Q: The target is the Hcp1 family type VI secretion system effector: MAQDIFLKIDGINGESLDDSHKDEIEVLNWNWEIQQESTMHTGSGGGAGKASVKDLTFEHAIDRASPNLMKYALTGKHVDQAVLVMRKAGGNPLEYLKLTMSDVIITRVRPSGSRDDTERSRETVSLSFAKVKQEYVVQNAQGGSGGAVTTSFDIKGNKET

The starting minibinder is: SDEDLTKEEVEERFSRAADEIDALVERMRASGGGEADRLDREIRRRMLEMYAFWRRWKRALAQ

A: All structures and binding effects here are predictions from scoring modelled interfaces, not measurements.

Q: What does K7->Q do in the binder's first helix?

A: Predicted binding is essentially unchanged, so the starting design stays. Glutamine keeps lysine's hydrogen bond to the backbone of target L74 but no longer rests against that residue, suggesting that this packing matters little.

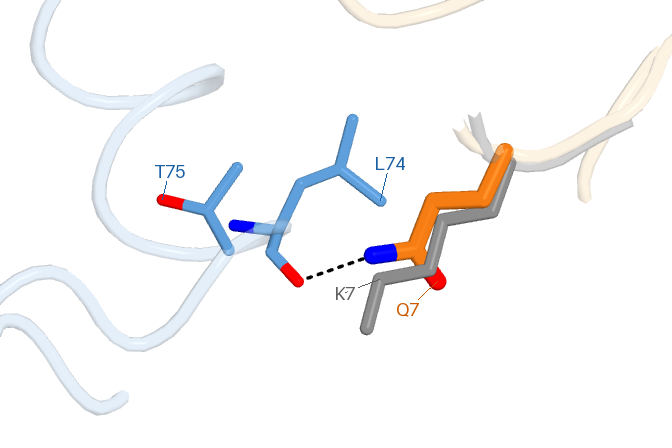
K7->Q beside target L74 and T75, with the old side chain gray, the new one orange and target residues blue. Only one of the repeated predictions is pictured each time, with dashes for its possible hydrogen bonds; the text follows the consensus of the predictions, so the two can differ.

Q: And E11->Y, a turn along that helix?

A: Predicted affinity is about the same, and E11 is retained. Both side chains lie against target K71 and T75. Binder Y51 gains a hydrogen bond to target S66, without evident benefit.

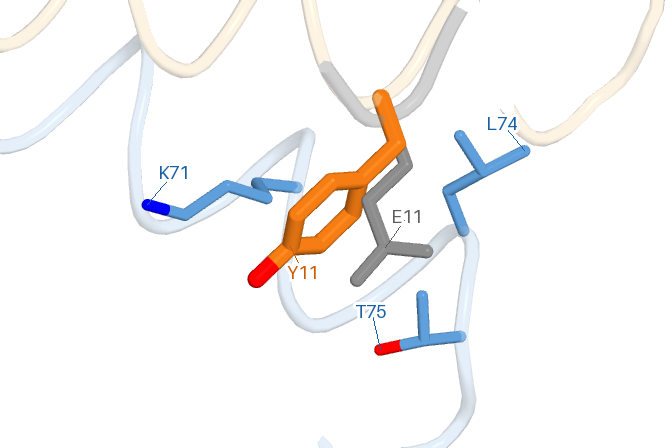
E11->Y with target K71, L74 and T75.

Q: What about D22->L, also in the first helix?

A: This variant is inferior by the score. Aspartate forms a salt bridge with target R64, whereas the leucine variant cannot be placed reliably. Losing the charge pairing is a likely cause.

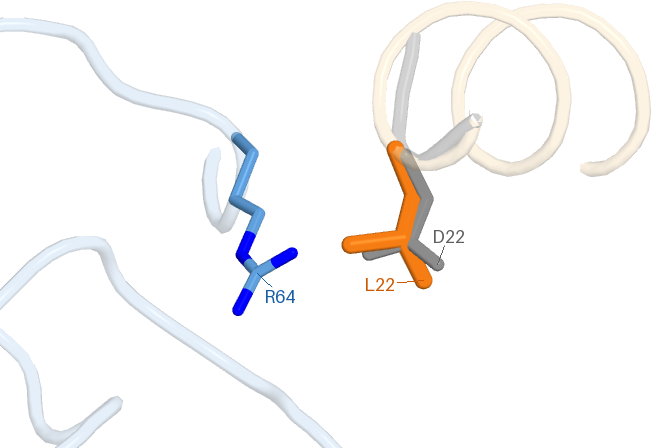
D22->L overlaid on the earlier design's pose, near target R64.

Q: How does F14->H fare in the same helix?

A: Predicted binding is reduced. Phenylalanine nestles against target M70, K71 and L74, and with histidine the binding arrangement is uncertain. A smaller, more polar ring probably suits this largely nonpolar patch less well.

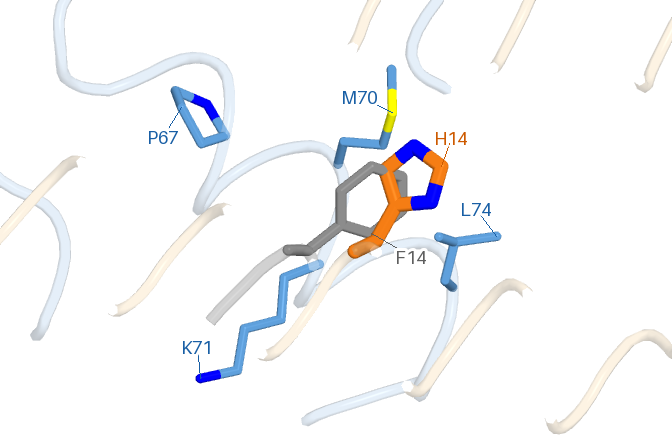
F14->H among target P67, M70, K71 and L74.

Q: What happens with A18->T, one turn further on?

A: Predicted affinity is lower. Alanine sits against target P67, and the variant has no dependable placement. Threonine's branched, polar side chain may not fit where a methyl group does.

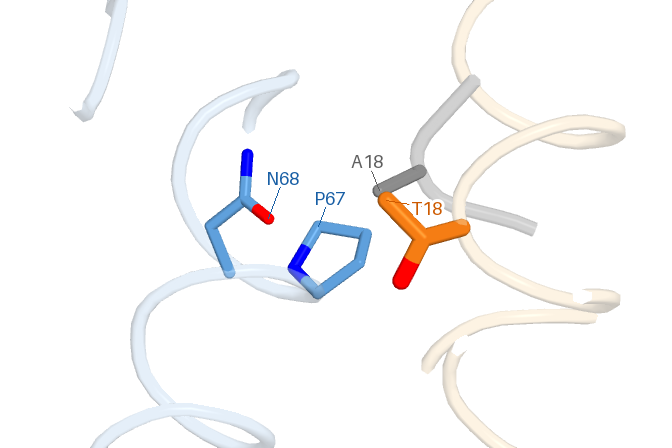
A18->T next to target P67 and N68.

Q: In the binder's second helix, what does Y51->M do?

A: It improves predicted binding and is carried forward in the best design so far. Tyrosine touches target I62, M70 and P111 and hydrogen-bonds to E123. Methionine keeps I62 and P111, gives up the others and reaches target S121. Elsewhere, binder M50 gains contact with target S66, while binder F14 loses target L74. A flexible nonpolar chain may fit this surface better than a rigid ring.

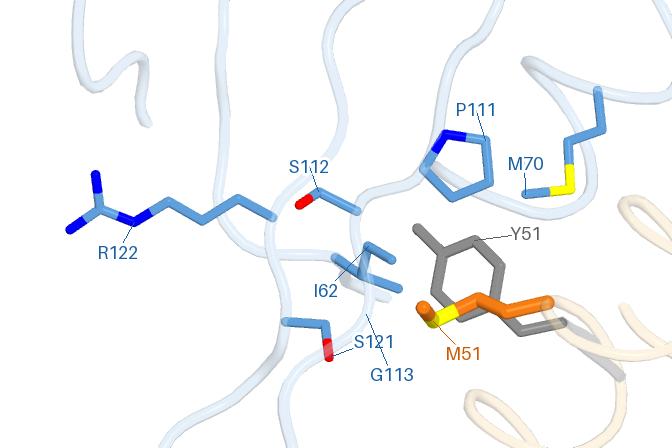
Y51->M with target residues including I62, M70, P111 and S121.

Q: On that design, what about M47->W in the same helix?

A: Predicted affinity is far lower. Methionine lies against target I62 and D63, while the tryptophan variant yields no trustworthy complex. The bulky ring system plausibly lacks room.

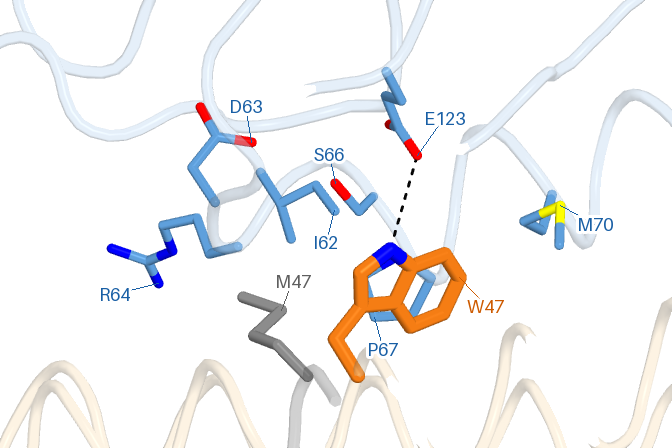
M47->W amid target residues including I62, D63 and P67.

Q: And nearby R44->L?

A: It is far inferior by the score. Although close to the like charge of target R120, arginine contacts target E119 and hydrogen-bonds to its backbone. Leucine's side chain cannot make that bond, which may matter, but the variant's placement is too uncertain to tell.

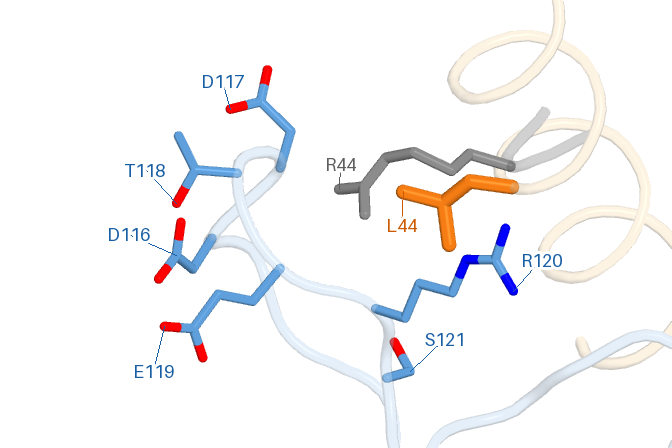
R44->L overlaid on the earlier design's pose, near target E119 and R120.

Q: What comes of W54->K, further along the second helix?

A: Predicted binding is sharply reduced. Tryptophan covers target M70 and P111 and hydrogen-bonds to the backbone of target V109. No reliable arrangement emerges with lysine, perhaps because a charged, flexible chain poorly replaces a ring on this nonpolar surface.

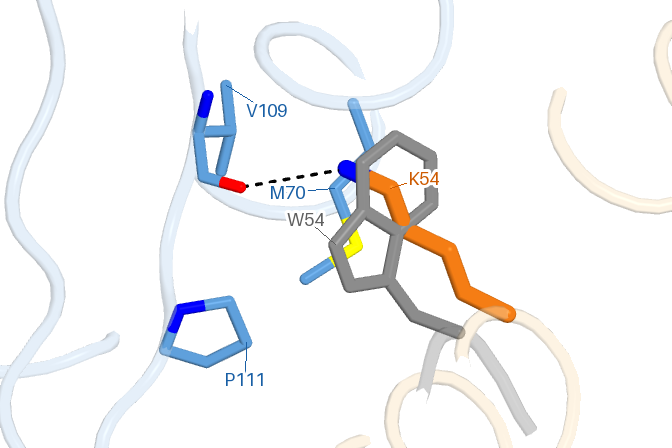
W54->K facing target M70, V109 and P111.

Q: Back at binder position 51, how does M51->R compare?

A: Predicted affinity is lower, so methionine stays. Arginine preserves the contacts with target I62 and P111 and adds hydrogen bonds to target S121 and the S112 backbone. Those bonds may not repay the cost of drawing a charge out of water.

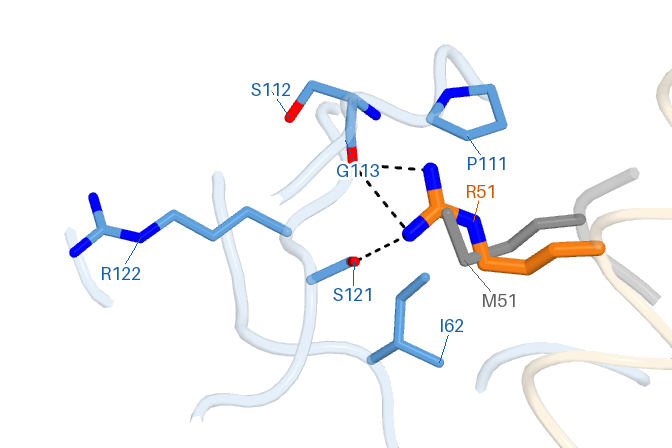
M51->R with target residues including I62, P111, S112 and S121.

Q: What does the substitution M47->L do?

A: Predicted binding is greatly improved, and L47 joins M51 in the best design so far. Leucine retains methionine's contacts with target I62 and D63 and adds P67, while binder R44 gains a salt bridge with target E15. Taken with the tryptophan result, this suggests a site suited to a compact hydrophobic side chain.

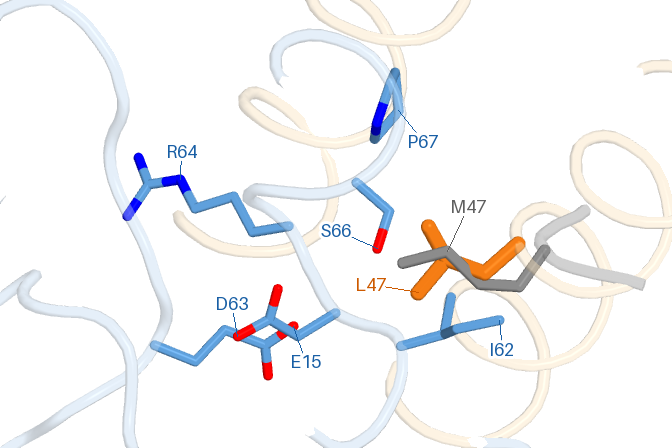
M47->L with target residues including E15, I62, D63 and P67.

Q: Returning to the first helix, what about A17->M?

A: By the score, it is inferior to the best design so far. Alanine sits snugly against target P67, whereas methionine only grazes it. The longer chain apparently cannot use this close approach.

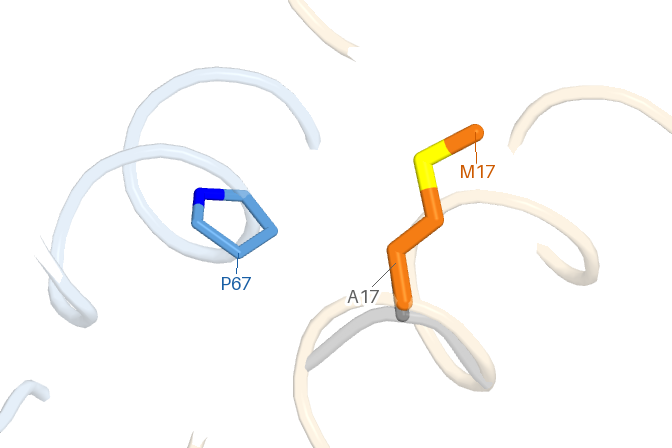
A17->M beside target P67.

Q: How does V25->Y in that helix turn out?

A: Predicted affinity is roughly level, so valine remains. Tyrosine keeps valine's contact with target R64 and adds target E15. However, binder R29 loses its hydrogen bond to the E15 backbone and its salt bridge with target D23, while moving away from the like charge of R64. The gains and losses may cancel.

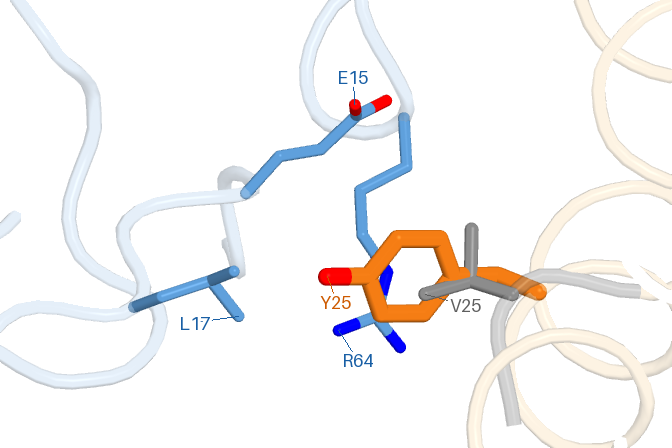
V25->Y near target E15, L17 and R64.

Q: And changing that binder arginine itself, R29->D?

A: Predicted binding is greatly reduced. Despite neighboring target R64, arginine pairs with target D23, hydrogen-bonds to the E15 backbone and touches L17. Aspartate makes no lasting target contact, and among other shifts, binder E26 loses its salt bridge with R64. A short acidic side chain seems ill matched to this loop's own acidic residues.

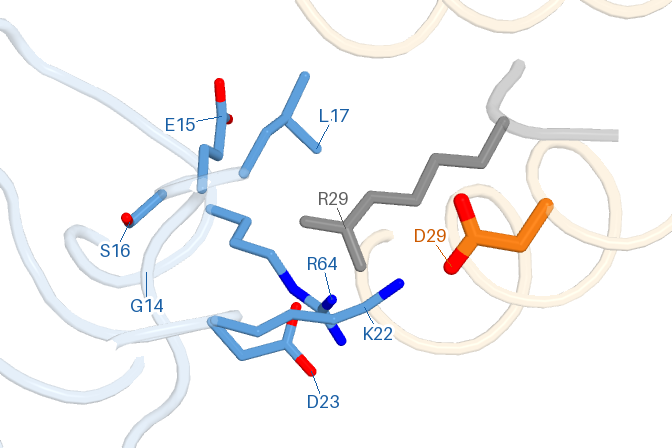
R29->D with target residues including E15, L17, D23 and R64.

Q: What is the effect of W54->H in the second helix?

A: Predicted binding is about unchanged, and tryptophan is kept. Histidine maintains the contacts with target M70 and P111 and adds V109, while binder F14 regains target L74. Set beside lysine, this suggests that having a ring matters more than its size.

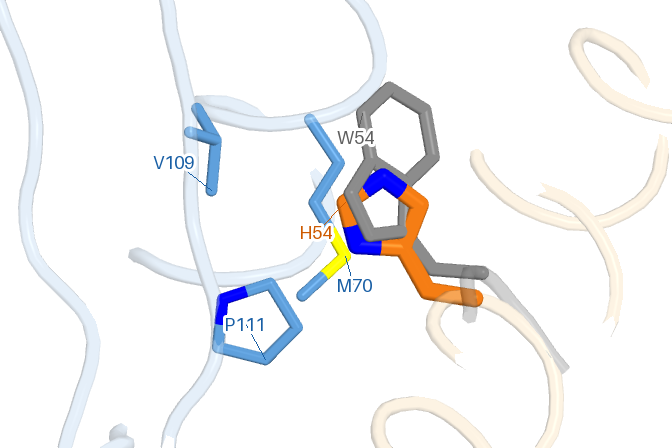
W54->H facing target M70, V109 and P111.

Q: What does I21->F do in the first helix?

A: The variant is far inferior by the score. Phenylalanine keeps isoleucine's contact with target R64 and reaches target P67, as does binder F14. Binder L47 loses P67, binder R44 loses its salt bridge with target E15, and binder E26 approaches the like charge of target D23. A new salt bridge between binder D40 and target R120 apparently does not compensate. The larger ring may unsettle the surrounding fit.

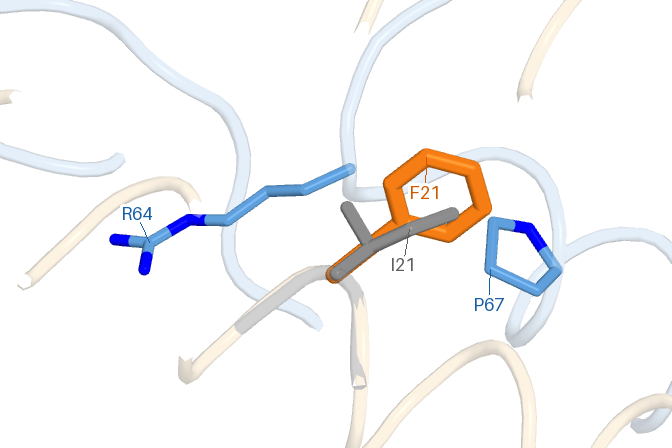
I21->F beside target R64 and P67.

Q: Which design is best overall?

A: The one carrying Y51->M and M47->L, with far higher predicted affinity than the start and a confidently modelled interface: SDEDLTKEEVEERFSRAADEIDALVERMRASGGGEADRLDREIRRRLLEMMAFWRRWKRALAQ

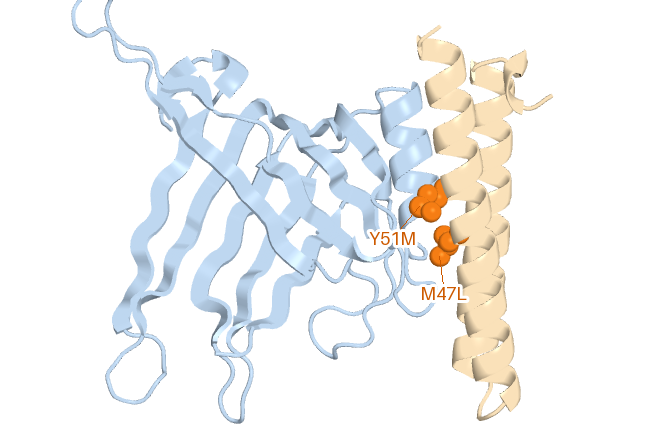
The whole final complex, with the target pale blue, the binder pale orange and side chains that differ from the start as orange spheres.

Q: What does this target want from a binder?

A: The predictions favor a closely fitted nonpolar core over target I62, P67, M70 and P111. On the binder, that means leucine at 47, methionine at 51, phenylalanine at 14 and a ring at 54, either tryptophan or histidine. Small alanines suit 17 and 18, and isoleucine suits 21.

Around that core, they favor complementary charges: binder D22 facing target R64, binder R29 facing target D23, and binder R44 near target E15. Binder positions 7, 11 and 25 tolerate the substitutions tried, without gain.

The predictions disfavor bulky rings at 21 and 47, larger side chains at 17 and 18, a polar ring at 14, positive charges at 51 and 54, and removing or reversing the charges at 22, 29 and 44.